# A minibinder against a gamma carbonic anhydrase family protein

The target is a gamma carbonic anhydrase family protein.

Target sequence: MIKKYKETYPTIHDSCFVAENAVVIGKTTIQEGSSVWYHSVIRGDSEEIYIGKDTNIQDNCTLHTDLHHKLYIGNRVTIGHQAIVHGAHIEDEVLIGMGAIILNGAHIGKHSIIAAGALVPEHMIIPENSVVMGCPAKIKKEITQEQIESILHNAKHYKELGQEYKEMEDTQC

Starting binder: QFRLSARALDYLRNNQELSADEYRALLEEMLAQAEEQGNEAVAEYLRRALEAAAQGDREEANRWVYRVLNSNPELRRAYRQ

Predicted structure:
């Protein structure tokens, strides 16, 4: 379901897959090749939400903002199942593990992995190439090249999968 | 090429726990250290961070601090510890 908030509709590139029971509202931009999976809520009724190219928002995610806390998500980012991403800045080619919680003002650098179930506190600065885990989250080590390749592979996989699902839903409707 | 005192690093890692005044004081301390070390590139980033903090925009200030961390590998390594 794609809904306006007051006079603002989401801007979603035609190539994107958006599951029929996902909810996308208001001040939300989703760039080409991206996908929004089942039961996810992206609610741009406060500060704007920007989602870059080839980014996947997996099942049951919550993306929202607070006043003064825009949500920026870069290109080829994976937001794992049941993640909550709230008013943060996420650079390109980041993996947010399933069930992670990212709070207002957090900055997550390129080529970083946030482990499953981690809680990234408000305003935490995570430099590029970081592996982060725990509640509250701590930076544990530097990412490996193999892990970077895995991030890129997953983004490509979900881009292709989203196109497959988009084609199936078009024929079923 | 840019170093911070252990105290400044600890405050920066936990900047979410700082008041607005404490956060600006941290940025001023970092700027002073950059100027003393003759690191003009870092000093310019920190002046931008201070301008943002003065307007109450910690997120923008932290984006400039992020650039400081990413452009200084040894500082980034120390920050991770």
């Amino acid at each position: 379901m794609i809904k306006k908030y007051k006079e603002t509709y989401p801007t979603i590139h035609d190539s994107c897959f958006v599951a029929e029971n996902a909810v996308v509202i208001g001040k939300t931009t989703i760039q080409e090749g991206s996908s929004v999976w089942y039961h996810s809520v992206i609610r741009g009724d406060s500060e704007e939400i920007y989602i870059g190219k080839d980014t996947n928002i997996q099942d049951n995610c919550t993306l929202h903002t607070d006043l003064h806390h825009k949500l920026y998500i870069g290109n080829r980012v994976t937001i794992g199942h049941q993640a909550i991403v709230h008013g943060a800045h996420i650079e390109d080619e980041v993996l947010i593990g399933m069930g992670a919680i990212i709070l207002n003002g957090a900055h997550i650098g390129k080529h970083s992995i946030i482990a499953a179930g981690a809680l990234v506190p408000e305003h935490m600065i995570i430099p590029e190439n970081s592996v982060v885990m725990g509640c509250p989250a701590k930076i544990k080590k530097e990412i490996t090249q193999e892990q970077i390749e895995s991030i890129l592979h997953n983004a490509k996989h979900y881009k292709e999968l989203g196109q497959e699902y988009k084609e199936m839903e078009d024929t079923q409707c | 090429q840019f170093r911070l005192s252990a105290r400044a690093l600890d405050y920066l890692r936990n900047n979410q726990e700082l008041s607005a005044d404490e956060y600006r004081a941290l940025l001023e301390e970092m700027l002073a250290q950059a100027e003393e070390q003759g690191n003009e590139a870092v000093a310019e980033y920190l002046r931008r961070a201070l301008e943002a903090a003065a307007q109450g925009d910690r997120e923008e200030a932290n984006r400039w601090v992020y650039r400081v961390l990413n452009s200084n590998p040894e500082l980034r390594r120390a920050y991770r510890q």

All the structures and binding outcomes here are computed, and none has been measured.

## Helices 4 and 5 of the binder

Trial 1 makes N62->V + R63->S in the starting binder, and the computed result is weaker binding. Both sit on helix 4. Valine still rests against the target's I125, as asparagine did, but serine hardly reaches the target's H107, where the long arginine lay. That lost packing is a plausible cause, though the two mutations cannot be separated.

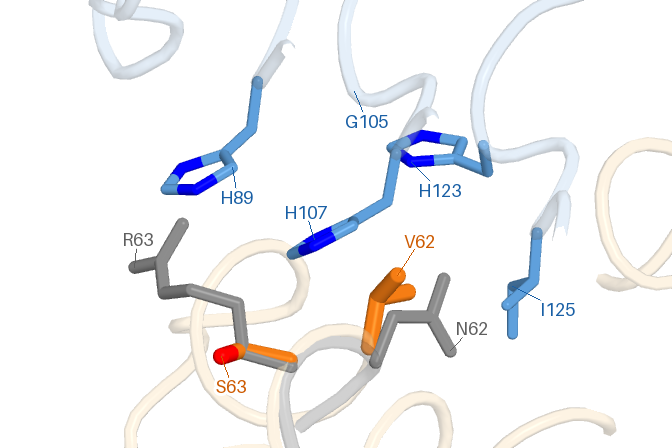
N62->V + R63->S near the target's H107 and I125, with old side chains gray, new ones orange and target residues blue. Only one of the repeated predictions is pictured each time, with dashes for its possible hydrogen bonds; the text counts only contacts that most of the models share.

If we introduce Y66->F + N70->M + Y79->N + R80->V in trial 2, we see far looser predicted binding. The model cannot place this variant reliably. In the starting binder, all four residues hydrogen-bond to the target's main chain: Y66 at K110, Y79 at I125, and N70 and R80 at E128. Replacing them together probably removes too much of what holds helices 4 and 5 in register.

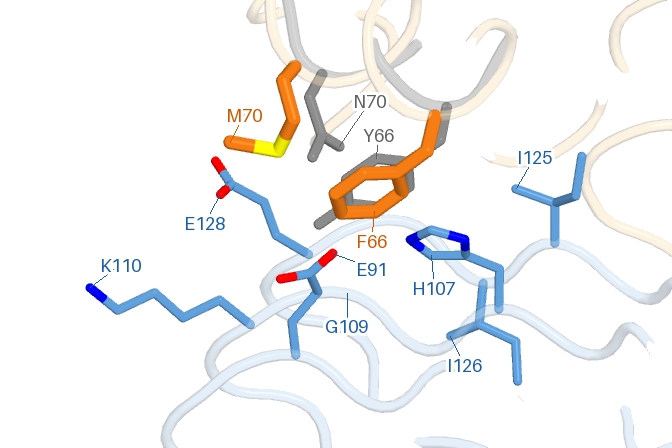
Y66->F + N70->M, with the target's E91, H107, K110, I125 and E128.

Trial 3 sets N15->D + E59->D + L69->Y + Y79->F against the incumbent, still the starting binder, and is predicted to be much weaker. D15 trades a hydrogen bond to the target's H123 backbone for a salt bridge with K138. The shorter D59 keeps the target's H69 but loses G105, while Y69 adds packing on P127. F79, lacking the hydroxyl, gives up the bond to the target's I125 backbone and only grazes I139. The new contacts apparently cannot pay for the lost backbone bonds.

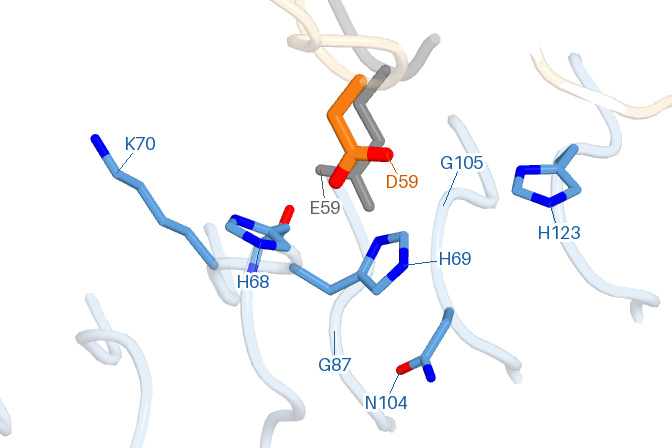
E59->D, with the target's H68, H69 and G105.

When introduced in trial 4, Y66->F + R80->I improves predicted binding. F66 loses the hydrogen bond to the target's K110 and the contact with P127, but its ring still covers E91, H107, G109 and I125. I80 gives up the bond to the target's E128 backbone and packs on I139 and K141, while the binder's R76 picks up a salt bridge with E128. These two sites may prefer nonpolar packing to polar groups that must shed water. This design becomes the incumbent, and since it includes Y66->F, that mutation is unlikely to explain trial 2 by itself.

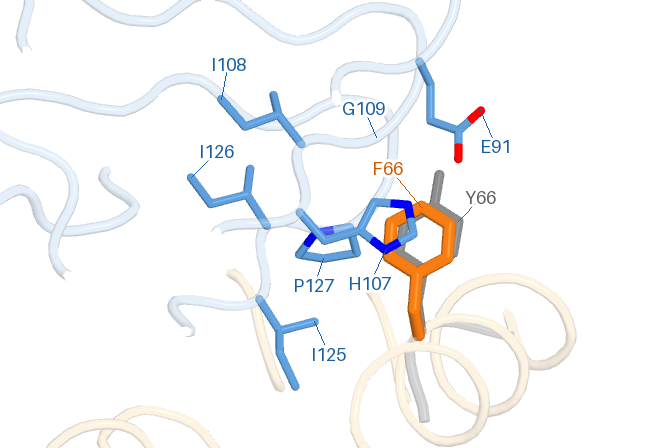
Y66->F, with the target's E91, H107, G109 and I125.

## The target's histidines and its I139 patch

For trial 5, N15->Q + E59->T + R63->Y, the predicted change in binding is an increase. On helix 1, N15 had only been brushing the target; the longer glutamine hydrogen-bonds to the H123 backbone and packs on I125. T59 keeps glutamate's contacts with the target's H69 and G105, using a compact, uncharged side chain. Y63 lays a ring against the target's H107, which arginine had nearly left. Better reach at 15 and 63 is a reasonable reading, and all three mutations carry forward.

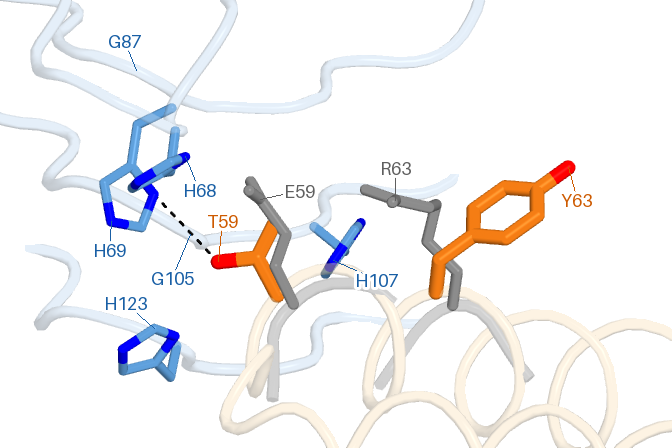
E59->T + R63->Y, with the target's H69, G105 and H107.

In trial 6, the predicted effect of T59->G + I80->R is strongly detrimental. Glycine loses the target's H69 and G105, and is a poor helix former besides. R80 regains the bond to the target's E128 backbone and forms a salt bridge with E142, but leaves P127 and K141. The binder's N62 also loses a hydrogen bond to the target's H123 backbone. Again, a new salt bridge seems not to cover the losses.

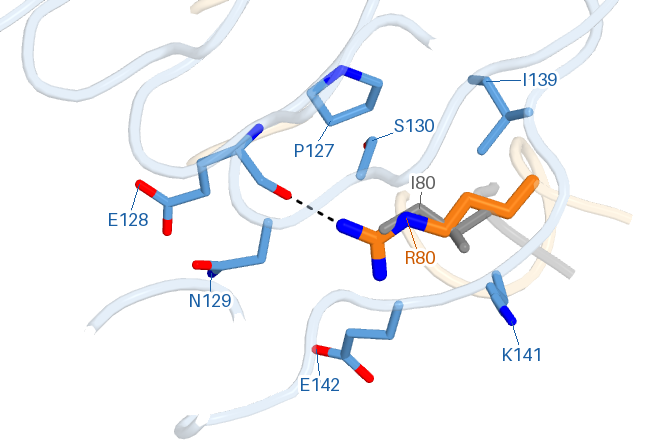
I80->R, with the target's P127, E128, I139, K141 and E142.

Trial 7 makes Q15->P + Q16->R + L69->F, and computed binding is much weaker. No dependable pose emerges. Both glutamines had engaged the target's H123, and L69 had touched P127. Proline cannot reproduce the side-chain hydrogen bond of Q15 and may distort helix 1, which makes it the natural suspect, though an unproven one.

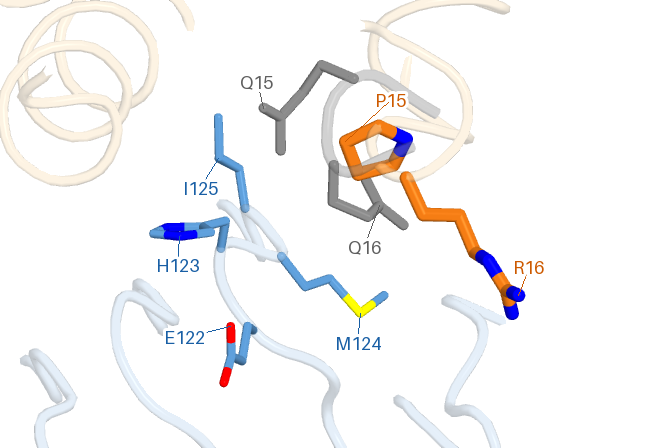
Q15->P + Q16->R laid onto the earlier design's pose, beside the target's H123 and I125.

If we introduce Q15->A + R58->E + I80->A in trial 8, the model gives far looser binding. Here too the docking is uncertain. The alanines remove the side chains that met the target's H123 and I125 at one end of the interface and I139 and K141 at the other, while E58 reverses the charge of a residue that lay on H123. Weakening both ends at once could well be enough.

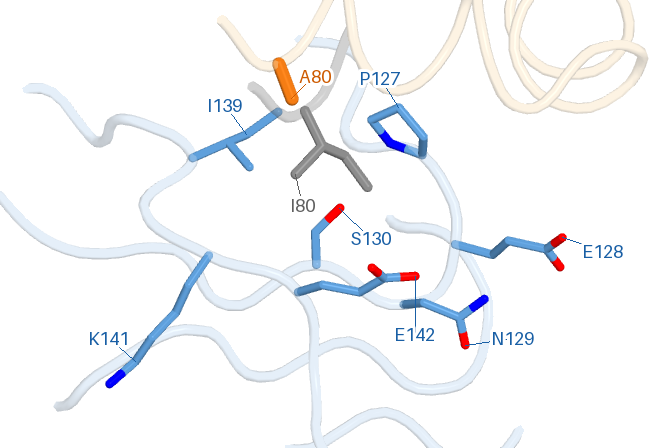
I80->A, with the target's P127, I139 and K141.

Trial 9, R58->N + T59->H + Y63->S + R76->N, is predicted to be much weaker than the incumbent. N58 no longer reaches the target's H123, and H59 keeps G105 but loses the hydrogen bond to H69. S63 falls short of H107, as in trial 1, and N76 retains P127 but not E128. The binder's F66 and I80 shed packing too, suggesting a general loosening.

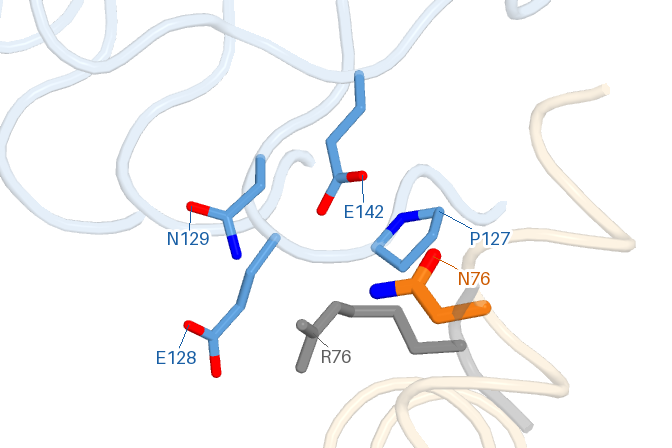
R76->N, with the target's P127 and E128.

## The binder's scaffold and the face around the target's I125

When introduced in trial 10, L18->M + Y45->K + R48->Q + N72->F improves predicted binding. Positions 18 and 72 lie in loops, 45 and 48 on helix 3, and none holds a steady target contact before or after. The binder's Y63 does extend its packing to the target's H89. A subtle change in the fold might be responsible, but the contacts do not really explain the result. All four mutations join the incumbent.

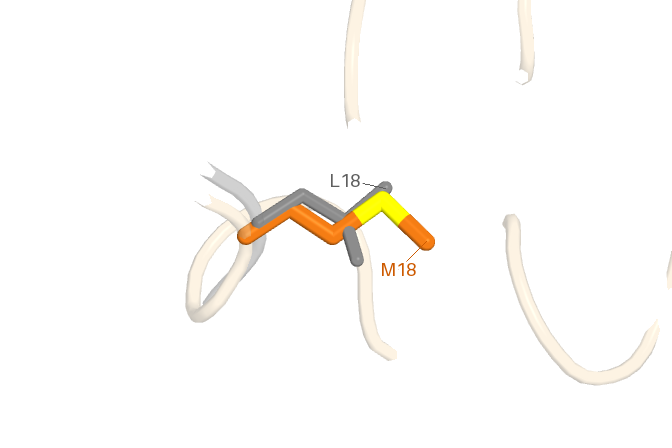
L18->M, with no target residue near enough to be drawn.

For trial 11, Y63->H + N70->K + R77->Y + Y79->L, the predicted change is a large decrease in binding. The smaller H63 keeps the target's H107 but not H89. K70 exchanges a hydrogen bond to the target's E128 backbone for a salt bridge with its side chain, and Y77 lets go of E142. L79 holds only P127, losing I139 and the bond to the I125 backbone. As in trial 3, charge pairing looks a poor substitute for backbone bonds.

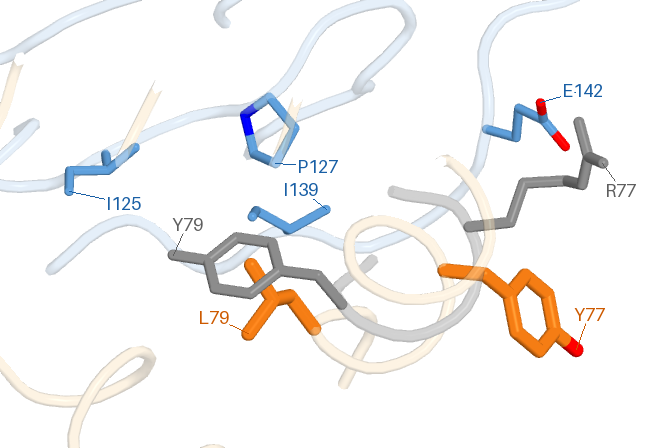
Y79->L + R77->Y, with the target's I125, P127, I139 and E142.

In trial 12, the computed effect of Q16->L + N62->H + L69->M + R77->N is very unfavorable. The model finds no trustworthy placement. Previously, Q16 packed on the target's H123, R77 touched E142, and L69 contributed little. N62 bonded to the target's H123 backbone while resting on I125, and a histidine ring may not fit that geometry, but the blame cannot be assigned.

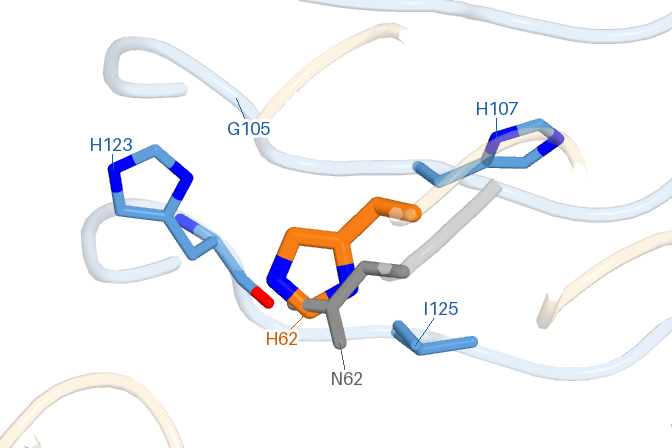
N62->H, with the target's H107, H123 and I125.

Trial 13 restores four starting residues, Q15->N + F66->Y + F72->N + I80->R, and computed binding is much weaker. N15 keeps its bond to the target's H123 but loses I125. Y66 loses the target's I108 without recovering its original bond to K110, so the hydroxyl appears to earn nothing. R80 again trades packing on P127 and K141 for the E128 backbone, and position 72 stays out of contact. This supports the earlier gains collectively without isolating any.

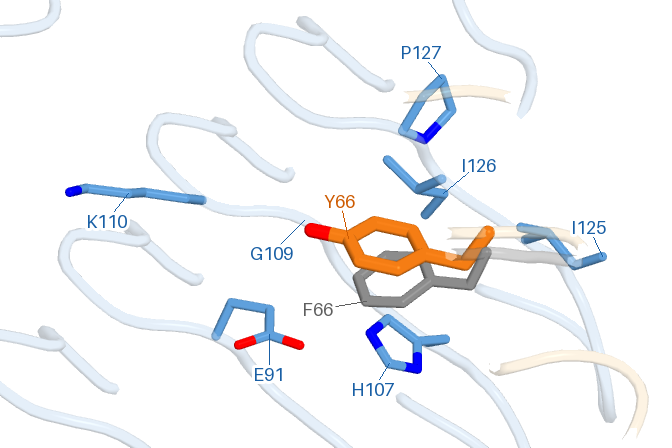
F66->Y, with the target's E91, H107, K110 and I125.

## The H69 edge and the target's I125–E128 stretch

If we introduce N14->L + E17->D + T59->I in trial 14, we see far looser predicted binding. On helix 1, position 14 only skims the target's K138 either way, and 17 has no steady contact. Isoleucine is branched like threonine but has no hydroxyl: I59 touches the target's H69 without bonding to it, and loses both G105 and a hydrogen bond from its own backbone to H107. The binder's Y63 and F66 lose packing as well, so T59 may help seat helix 4.

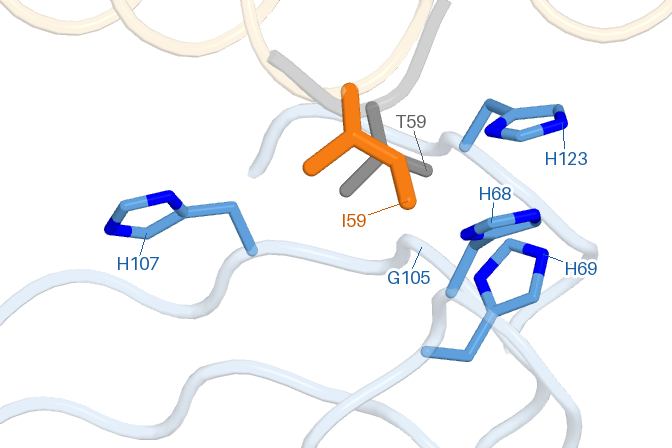
T59->I, with the target's H69, G105 and H107.

Against the incumbent, trial 15's Q15->I + R76->L + R77->N + Y79->V is predicted to be much weaker. Its pose is too uncertain to read contacts from. The new side chains cannot supply the bonds that Q15 and Y79 made to the target's H123 and I125 backbone, and the arginines beside its acidic E128 and E142 are gone. Helix 5 probably retains little grip.

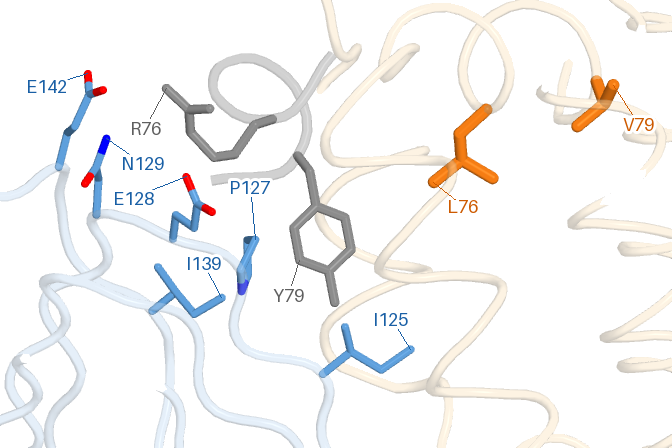
R76->L + Y79->V laid onto the earlier design's pose, with the target's I125, P127, E128 and I139.

When introduced in trial 16, N62->P + F66->I + Y79->Q + I80->M severely impairs predicted binding. Once more there is no credible docking. Proline within helix 4 is likely to kink it, and removes the amide that bonded to the target's H123. Isoleucine is unlikely to span E91 to P127 on the target as F66 did, and both helix 5 residues that packed on I139 change too.

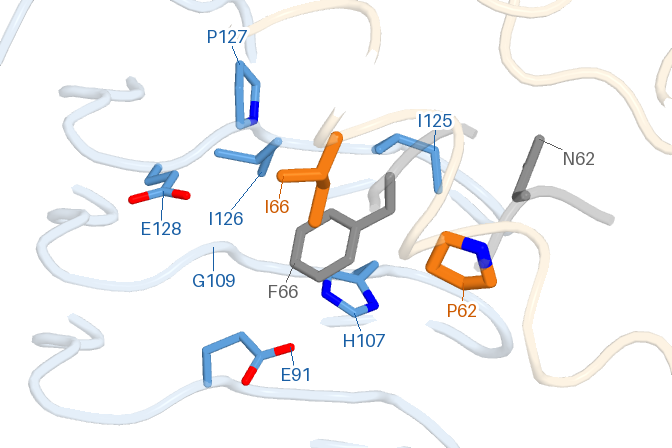
F66->I + N62->P, with the target's E91, H107, I125 and P127.

For trial 17, Y11->R + N39->V + T59->S + E74->D, predicted binding shows a large decrease. Only position 59 contacts the target steadily. Serine preserves the hydrogen bonds to the target's H69 and H107 but loses G105, presumably for want of threonine's methyl. The binder's Q15 also loses its bond to the target's H123, and Q16 its packing there. So large a drop may owe something to the three scaffold mutations.

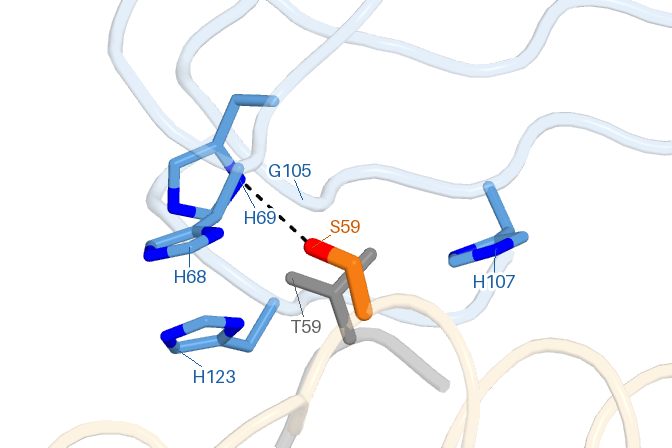
T59->S, with the target's H69, G105 and H107.

In trial 18, the predicted effect of N39->A + A41->E + T59->D + F66->Y is detrimental. Positions 39 and 41 stay clear of the target. D59 bonds to the target's H69 but loses G105 and H107, and Y66 again drops I108. The drop is milder than in the other trials replacing T59, perhaps because the H69 bond survives, although serine kept it too and that design fared much worse.

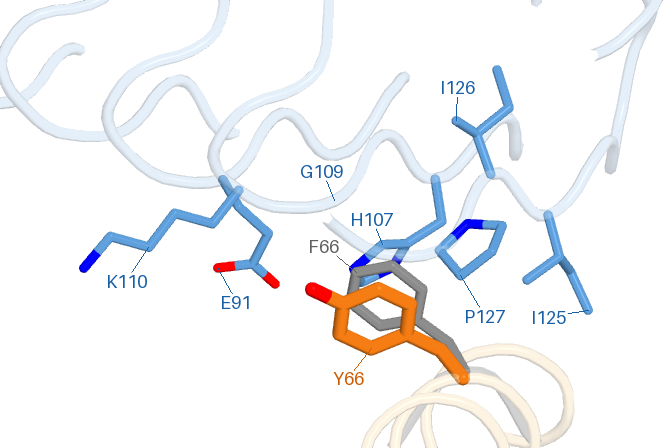
F66->Y, with the target's E91, H107, G109 and I125.

## The interface as a whole

The best design is that of trial 10, which combines the mutations of trials 4, 5 and 10. It is predicted to bind far better than the starting binder, with a confidently modelled interface.

Final binder: QFRLSARALDYLRNQQEMSADEYRALLEEMLAQAEEQGNEAVAEKLRQALEAAAQGDRTEANYWVFRVLNSFPELRRAYIQ

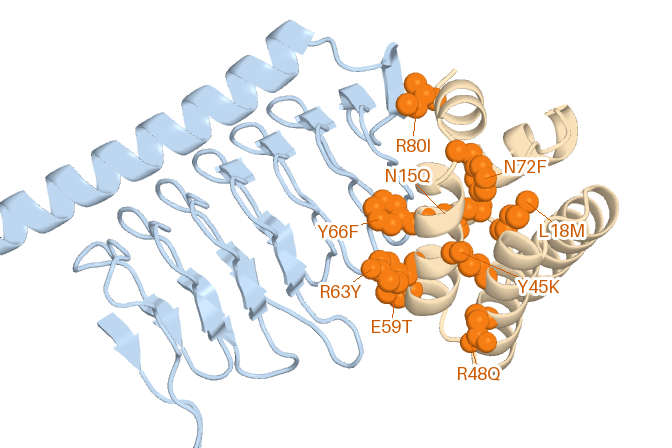
The final complex, with the target pale blue, the binder pale orange and side chains that differ from the start as orange spheres.

Because every trial changes several residues, preferences at single positions remain inferences. The predictions favor a binder that covers the target's I125 and P127 while hydrogen-bonding to the backbone alongside them. The binder's Q15 and N62 offer amides to the target's H123, Y79 bonds to I125, and N70 to E128. Every design that replaces Y79 fares far worse.

On binder helix 4, the predictions favor phenylalanine at 66 across the target's H107–G109 and I125, a large aromatic at 63 against H89 and H107, and nonpolar V65 on I125. Threonine suits 59, combining a hydroxyl for the target's H69 with packing on G105. On helix 5, they favor isoleucine at 80 against the target's I139 and K141, with arginines at 76 and 77 beside E128 and E142. The binder's Q16 and R58 complete the cover of the target's H123.

The predictions argue against prolines in the contact helices, shortening side chains that only just reach the target, and trading backbone hydrogen bonds or snug packing for salt bridges.